Researcher: The target is bacterial pseudoazurin: MKKYLTKTLFLVVCAFSVVSHAAEHTVKMLNSGKNGSMVFEPAVLKVSVGDTVKFEATDGGHNSASIPGLIPAGAKAWQGNLNQDIAVKFDKEGVYVYQCTPHVVLAMVGVVVVGDATNLEEIKQSSAQLQKSFVMNQDRLGTYLATLK

The starting nanobody, numbered sequentially along its chain, is: QVQLVESGGGLVQAGDSLTLSCAASGRTSGVWTLGWFRQHPGKEREFVASIIVVDGFKYYADSVKGRFTISRDDVKNMVYLQMNSLKPEDTAVYYCAAIRLDPGDERGLPKVYWGQGTQVTVSS

Here is the predicted structure of the unmutated complex.
Amino acid sequence: MKKYLTKTLFLVVCAFSVVSHAAEHTVKMLNSGKNGSMVFEPAVLKVSVGDTVKFEATDGGHNSASIPGLIPAGAKAWQGNLNQDIAVKFDKEGVYVYQCTPHVVLAMVGVVVVGDATNLEEIKQSSAQLQKSFVMNQDRLGTYLATLK
Amino acid sequence: QVQLVESGGGLVQAGDSLTLSCAASGRTSGVWTLGWFRQHPGKEREFVASIIVVDGFKYYADSVKGRFTISRDDVKNMVYLQMNSLKPEDTAVYYCAAIRLDPGDERGLPKVYWGQGTQVTVSS
Repeated sequence: MKKYLTKTLFLVVCAFSVVSHAAEHTVKMLNSGKNGSMVFEPAVLKVSVGDTVKFEATDGGHNSASIPGLIPAGAKAWQGNLNQDIAVKFDKEGVYVYQCTPHVVLAMVGVVVVGDATNLEEIKQSSAQLQKSFVMNQDRLGTYLATLK
Repeated sequence: QVQLVESGGGLVQAGDSLTLSCAASGRTSGVWTLGWFRQHPGKEREFVASIIVVDGFKYYADSVKGRFTISRDDVKNMVYLQMNSLKPEDTAVYYCAAIRLDPGDERGLPKVYWGQGTQVTVSS
């Protein structure tokens, strides 16, 4: 009489609880960087909904301010003071274009993408007049936006 | 209403110094940057130096850093560009500019006011 020993394989399913934590990102405000003079670095930053971006006053004489009409509808605007860090929480999905207020005509601008770039075509159209106002680096913002899908 | 008048250009030798002046009047309230740009023959206008009115922070193009100094006299409404150790590549028409991010209208577009320019020629 052969006893068939049924080895019950206990598959231990470890349910790893993925706790989603909001991340903090840093953007430096620079007199000179990888993309030339008067830049934010990184210039194009992808983040998740609920993340925070710290705009760091690395070099003096800069701020970070959202550009009216170049953020998602219903998104919260921001305006940092010169020479001061500002942390901004992003709760609304889409493309945000922002500036250094005194240097915007030098194309000191940056882009934050929160989740999907849902308003990208609107931003491309709405930023056209601003881009024409740049006295140098006129293609900079268009180049940044062209990296997005 | 915003008026910018440059002076002080001329012909100098390599290694010389020159001071450009700009009488800048008629600015209203708002965020202002004053600056100098230059245009080489056959090229686009390029940034040289700027000064933020509210806090006096100064910025320079890499090509002029350490040689040029921007300054301002609030009482006289003057902007200066001190140019030291001039090189033939500094030959250009130099323009004073007043830059307002917050235009008097509600469109929020930056506005640049230009002077007529002053010629600087540096002989080798």

Modeller: Every structure and outcome here is computed rather than measured, with each substitution judged from a predicted interface.

Researcher: What happens with tyrosine in place of Leu101 and threonine in place of Gly108, both in the binder's CDR3?

Modeller: Leu101 touches the target's Thr101 and Val104, while Gly108 has no lasting contact. The variant ranks higher and becomes the reference, the design to beat. Tyr101 keeps only the Thr101 contact, Thr108 finds no partner, and binder Thr33 loses a hydrogen bond to the target's Pro102 backbone. These contacts don't explain the gain.

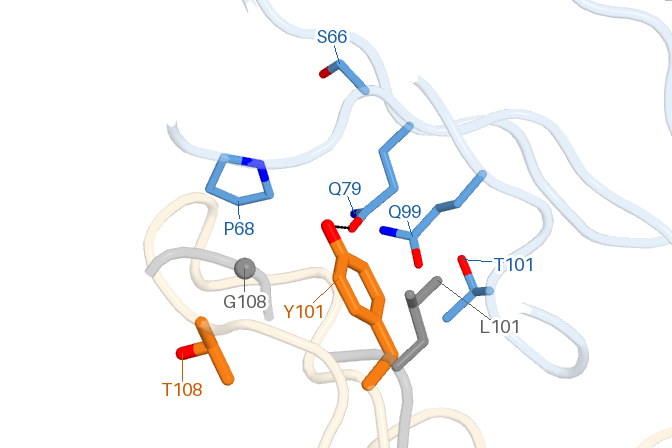
Tyrosine at 101 and threonine at 108 near target Gln99 and Thr101, with old side chains gray, new ones orange and target residues blue. Here and below, any dashes link polar atoms that lie close in one sampled model; the text follows the consensus of the predictions, so the two can differ.

Researcher: And phenylalanine in place of Leu109, in the same loop?

Modeller: Leu109 has no consistent partner in the reference. Predicted affinity increases, so phenylalanine is carried forward. The binder repositions, and the ring lies against Gln129 and Leu130 on a target helix. A larger nonpolar side chain may reach that helix more easily in this setting.

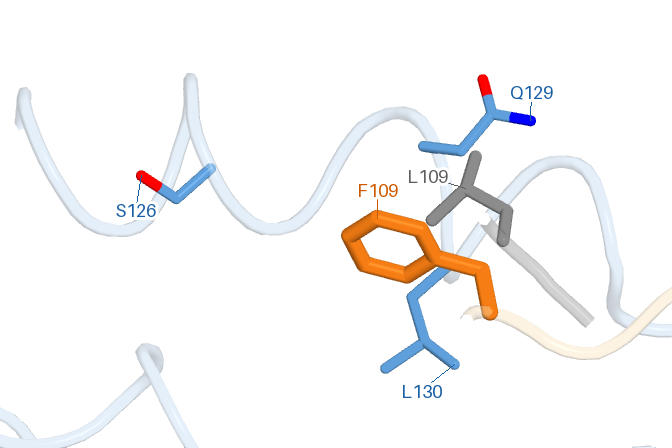
Phenylalanine replacing Leu109, with target Ser126, Gln129 and Leu130.

Researcher: What about leucine in place of Tyr59 in CDR2, with valine in place of Ile99 in CDR3?

Modeller: Tyr59 touches the target's Pro102, and Ile99 its Val105. This variant ranks lower. Leu59 meets target Met38 and His103, and Val99 still reaches Val105. Leucine's inability to form side-chain hydrogen bonds could matter, as could valine's smaller surface.

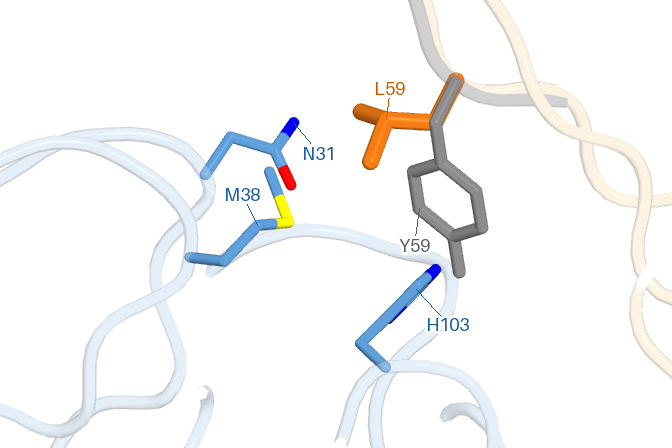
Leucine replacing Tyr59, with target Asn31, Met38 and His103.

Researcher: Suppose CDR3 takes isoleucine in place of Pro110 and glutamate in place of Val112.

Modeller: Pro110 rests against the target's Val105, Leu130 and Ser133, and Val112 against its Val135. Predicted affinity decreases. Ile110 keeps proline's partners, but Glu112 only grazes Ser133. The binder settles differently, and its framework Phe37 leaves target Leu106. A charge probably suits this greasy patch poorly, and the loop may also miss proline's rigidity.

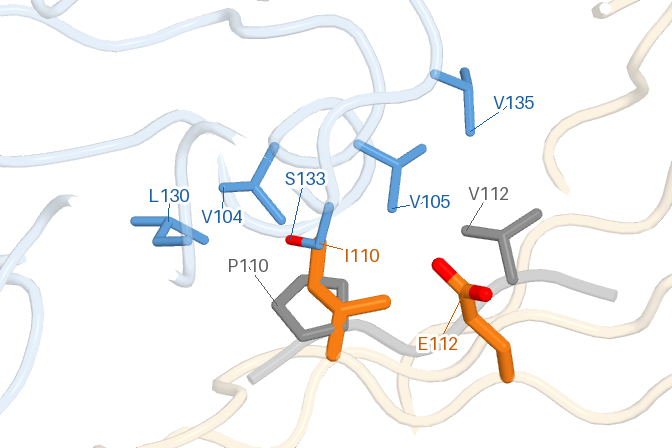
Isoleucine at 110 and glutamate at 112, with target Val105, Leu130, Ser133 and Val135.

Researcher: How does CDR3 fare with threonine in place of Ile99, phenylalanine in place of Tyr101 and threonine in place of Glu106?

Modeller: Ile99 contacts target Val105, Tyr101 touches Val104 and hydrogen-bonds to Gln99, and Glu106 lies against Pro68. The combination ranks lower. Both threonines keep the old partners, while Phe101 moves to the target's Thr101 and Pro102. Losing tyrosine's hydroxyl may cost something, as may putting a polar group beside Val105.

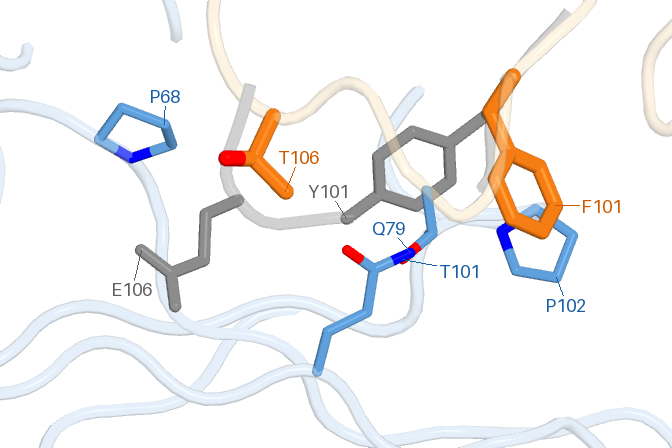
Phenylalanine at 101 and threonine at 106, with target Pro68, Gln79, Thr101 and Pro102.

Researcher: What does tyrosine in place of Thr108 do alone?

Modeller: Thr108 makes no regular contact with the target. With tyrosine, predicted affinity decreases. The ring finds no partner either, while binder Tyr101 loses target Val104 and binder Pro103 loses target Thr101. The bulk may disturb CDR3 indirectly.

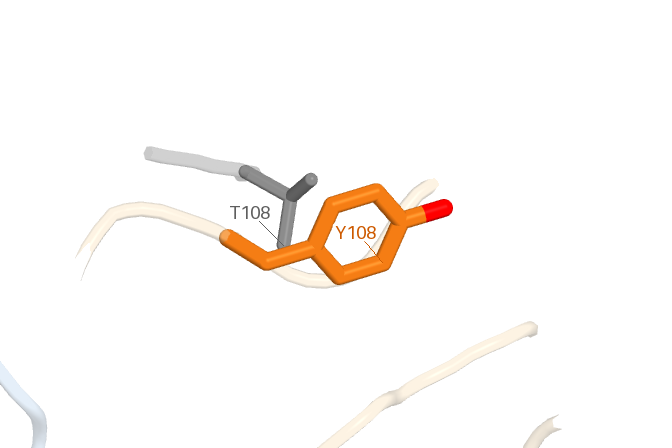
Tyrosine replacing Thr108, with no target residue near enough to draw.

Researcher: Take tyrosine in place of Phe57, glutamine in place of Tyr59 and leucine in place of Phe109.

Modeller: In CDR2, Phe57 lacks a stable partner and Tyr59 touches target Pro102. Phe109 lies against the target's Gln129 and Leu130. The variant ranks higher, and all three substitutions enter the reference. Tyr57 covers target Gly60, Gly61 and Asn83. Gln59 touches Asn31 and Met38 and hydrogen-bonds to His103 and the Gly60 backbone, while binder Asp55 gains a bond to Asn83. Leu109 retains both helix contacts, so the ring seems dispensable here. A better seated CDR2 is the likely reason, though no single substitution can take the credit.

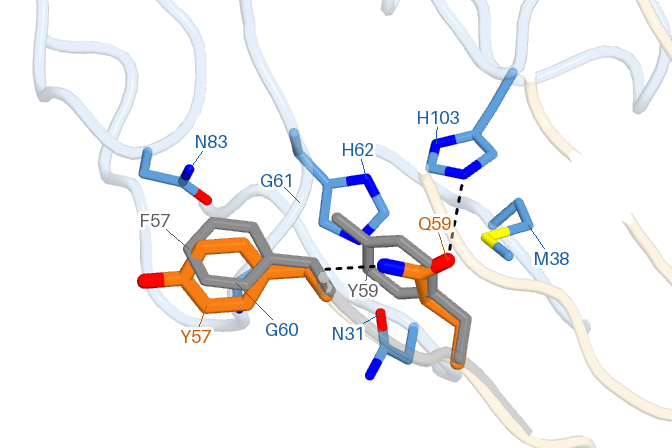
Tyrosine at 57 and glutamine at 59, with target Asn31, Met38, Gly60, Gly61, Asn83 and His103.

Researcher: What follows from asparagine in place of Thr33 in CDR1, plus glutamate in place of Asp55 and arginine in place of Tyr57 in CDR2?

Modeller: Thr33 hydrogen-bonds to the target's Pro102 backbone and Asp55 to its Asn83, while Tyr57 covers Gly60, Gly61 and Asn83. The result ranks lower. Both bonds survive, Glu55 reaches target Leu82, and Arg57 stays over the glycines and also bonds to Asn83. Binder Ile52 loses target His103. The contacts offer little explanation, though longer, flexible side chains may cost more to hold still.

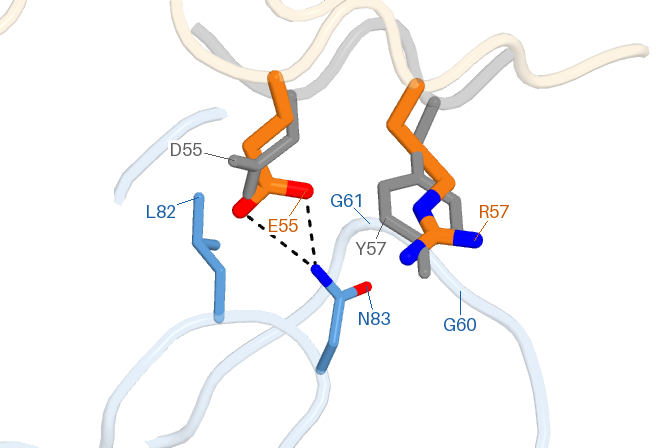
Glutamate at 55 and arginine at 57, with target Gly60, Gly61, Leu82 and Asn83.

Researcher: And isoleucine in place of Asp55, phenylalanine in place of Tyr57 and arginine in place of Glu106?

Modeller: Asp55 and Tyr57 both engage target Asn83, and Glu106 touches Pro68. Predicted affinity is essentially unchanged, and the reference stays. Ile55 trades the hydrogen bond for contact with target Leu82, Phe57 still covers the glycines, and Arg106 disengages. New nonpolar contact may offset the losses.

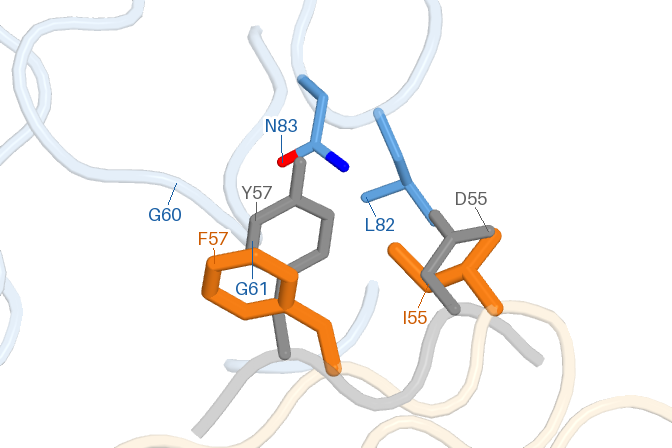
Isoleucine at 55 and phenylalanine at 57, with target Gly60, Gly61, Leu82 and Asn83.

Researcher: What about methionine in place of Val112 in CDR3?

Modeller: Valine sits against the target's Val105 and Val135. The variant ranks far lower. Methionine touches the same pair, but binder Gln59 loses target Asn31 and binder Arg107 loses Pro68, although Tyr101 gains a bond to Gln99. I infer that the site prefers a compact side chain and that a longer one unsettles the interface elsewhere.

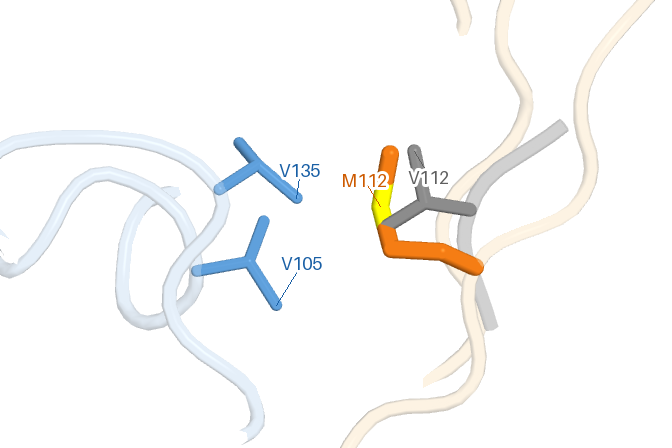
Methionine replacing Val112, with target Val105 and Val135.

Researcher: Consider leucine in place of Gln59 with phenylalanine in place of Glu106.

Modeller: Gln59 hydrogen-bonds to target Gly60 and His103 and touches Asn31 and Met38, while Glu106 meets Pro68. Predicted affinity decreases sharply. Leu59 still touches Met38 and His103 but forms neither bond, and Phe106 contacts Pro68 and Gln79. Both variants with Leu59 rank lower, which suggests a need for polar groups there, although neither isolates it.

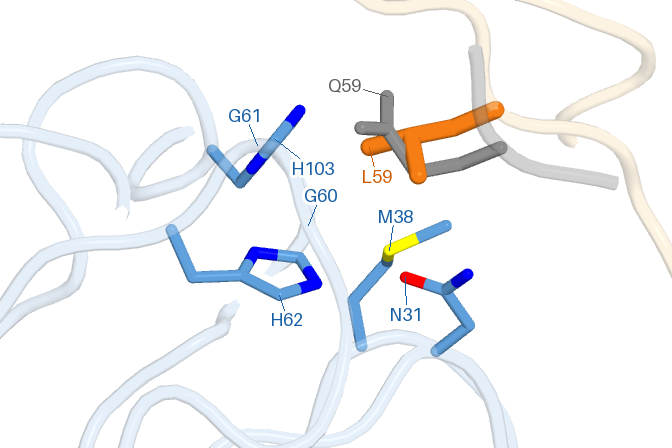
Leucine replacing Gln59, with target Asn31, Met38, Gly60 and His103.

Researcher: What comes of asparagine in place of Asp102 in CDR3?

Modeller: Asp102 has no persistent partner on the target. This variant ranks higher and is the new reference. Asn102 only brushes target Thr101, but binder Glu106 gains a hydrogen bond to Gln79. Removing a negative charge may let this acidic stretch of the loop settle more favorably.

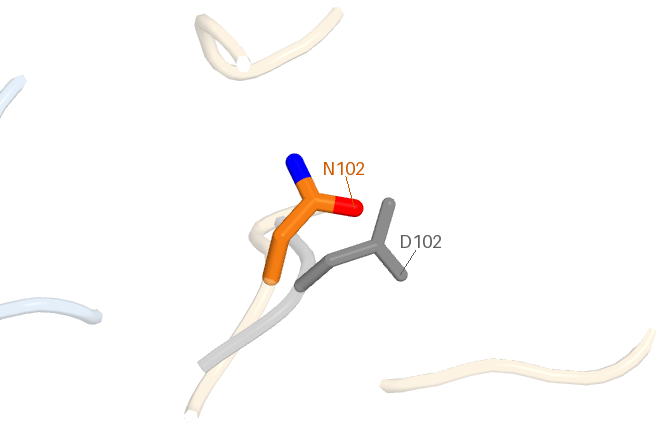
Asparagine replacing Asp102, with no target residue close enough to show.

Researcher: And tyrosine in place of Gln59, together with threonine in place of Lys111 in CDR3?

Modeller: Gln59 holds its bonds to target Gly60 and His103, while Lys111 has no regular contact. The pair ranks far lower. Tyr59 touches more of the target and bonds to the Gly60 and Gly61 backbones, but the His103 bond goes, as do those from binder Asp55 to Asn83 and Glu106 to Gln79. Thr111 stays out of contact. The ring may displace its neighbors, though losing lysine could also affect CDR3.

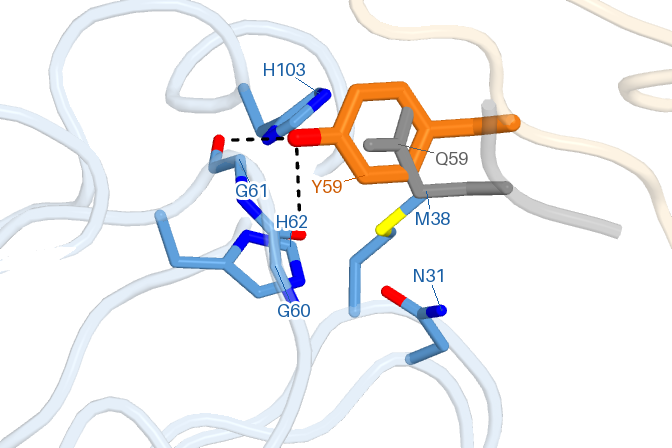
Tyrosine replacing Gln59, with target Gly60, Gly61, His62 and His103.

Researcher: How about leucine in place of both Tyr57 and Tyr101?

Modeller: Tyr57 covers the target's Gly60, Gly61 and Asn83, and Tyr101 its Thr101 and Pro102. There is a large decrease in predicted affinity. Leu101 keeps both partners, but Leu57 holds only Gly61, and binder Gln59 swaps its His103 bond for one to Asn31. Glycines leave backbone exposed, which a flat ring probably covers better than leucine does. The substitution at 101 may contribute too.

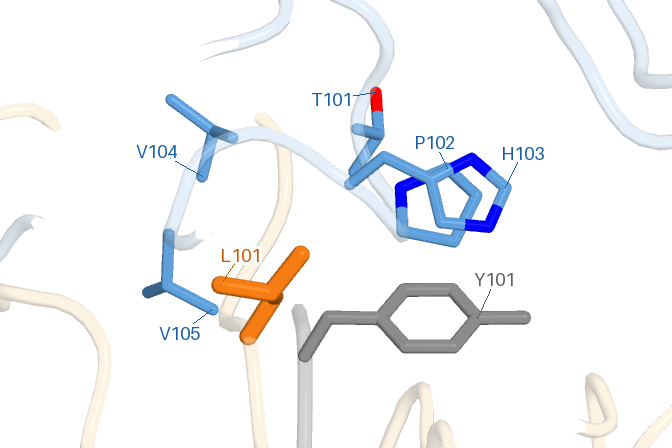
Leucine replacing Tyr101, with target Thr101, Pro102 and Val104.

Researcher: What does proline in place of Ile52 do in CDR2?

Modeller: Ile52 fits against target Gly61, Pro102 and His103. Proline ranks far lower. It holds none of those contacts, and the hydrogen bonds from binder Thr33 to Pro102 and Asp55 to Asn83 disappear. With a constrained backbone and no amide hydrogen, proline likely distorts the start of CDR2.

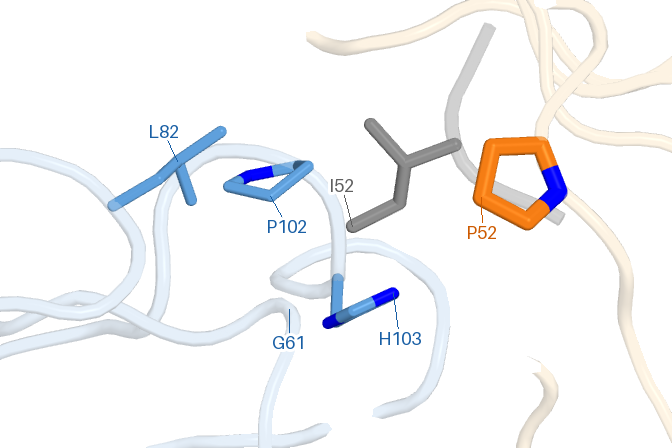
Proline replacing Ile52, with target Gly61, Leu82, Pro102 and His103.

Researcher: And valine in place of Ile52, with glutamine in place of Pro103 in CDR3?

Modeller: Ile52 has those same three partners, and Pro103 only skims target Gln79 and Thr101. Predicted affinity increases, and both substitutions join the reference. Val52 keeps Gly61 and Pro102. Gln103 hydrogen-bonds through its backbone to Gln79, while binder Glu106 gives up its own bond there. Replacing proline frees a backbone amide, which may explain the gain, though valine's share is unknown.

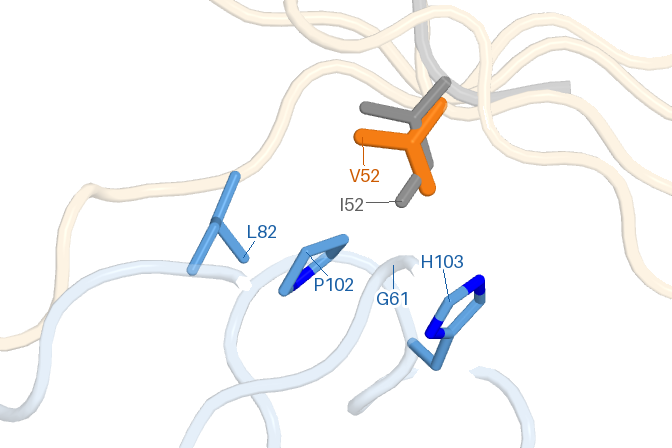
Valine replacing Ile52, with target Gly61, Leu82, Pro102 and His103.

Researcher: What about aspartate in place of Gly104 and threonine in place of Pro110, both in CDR3?

Modeller: Gly104 lightly skirts several target residues, including Ser66, Pro68 and Gln79, and Pro110 rests on the target's Val104 and Val105. The variant ranks far lower. Asp104 finds no partner, Thr110 keeps both valines, and binder Leu109 loses target Leu130. The loop may depend on glycine's small size, proline's rigidity or both.

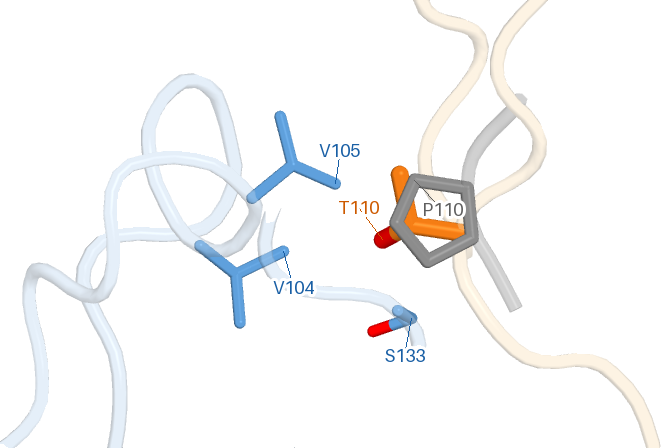
Threonine replacing Pro110, with target Val104, Val105 and Ser133.

Researcher: Which design is best overall?

Modeller: The reference carrying Val52, Tyr57, Gln59, Tyr101, Asn102, Gln103 and Thr108 ranks far higher than the start, and its interface is confidently predicted. Its sequence is: QVQLVESGGGLVQAGDSLTLSCAASGRTSGVWTLGWFRQHPGKEREFVASIVVVDGYKQYADSVKGRFTISRDDVKNMVYLQMNSLKPEDTAVYYCAAIRYNQGDERTLPKVYWGQGTQVTVSS

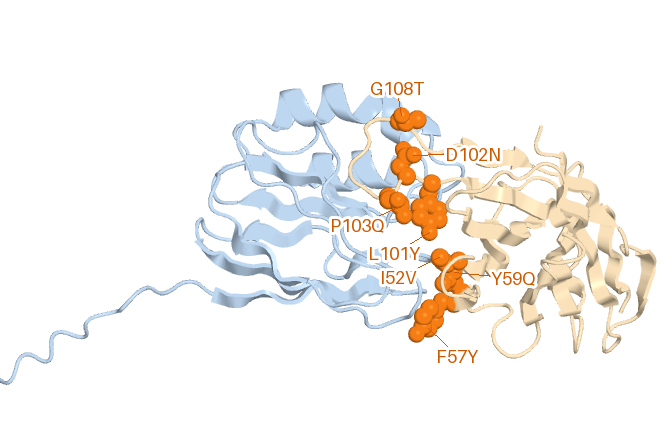
The final complex, with the target pale blue, the binder pale orange and the side chains that differ from the start as orange spheres.

Researcher: So what does this target want from a binder?

Modeller: The predictions favor nonpolar cover for the target's Val104, Val105, Leu106, Leu130, Val135 and Met136. Binder Ile99, Pro110, a compact Val112 and leucine or phenylalanine at 109 supply it, along with framework Phe37, Phe47 and Trp114.

Around the target's Gly60, Gly61 and His103, they favor a branched nonpolar residue at binder position 52, an aromatic ring at 57 and a hydrogen-bonding glutamine at 59. Binder Thr33 bonds to target Pro102 and Asp55 to Asn83, though position 55 appears more tolerant. In CDR3, they favor tyrosine at 101, neutral asparagine at 102 and a backbone at 103 free to bond to target Gln79.

The clearest things to avoid are proline at 52, methionine at 112 and tyrosine at 108. Variants combining several substitutions also argue, less firmly, against charge at 112, leucine at 57 or 59, a return to tyrosine at 59, and replacing Gly104 or Pro110.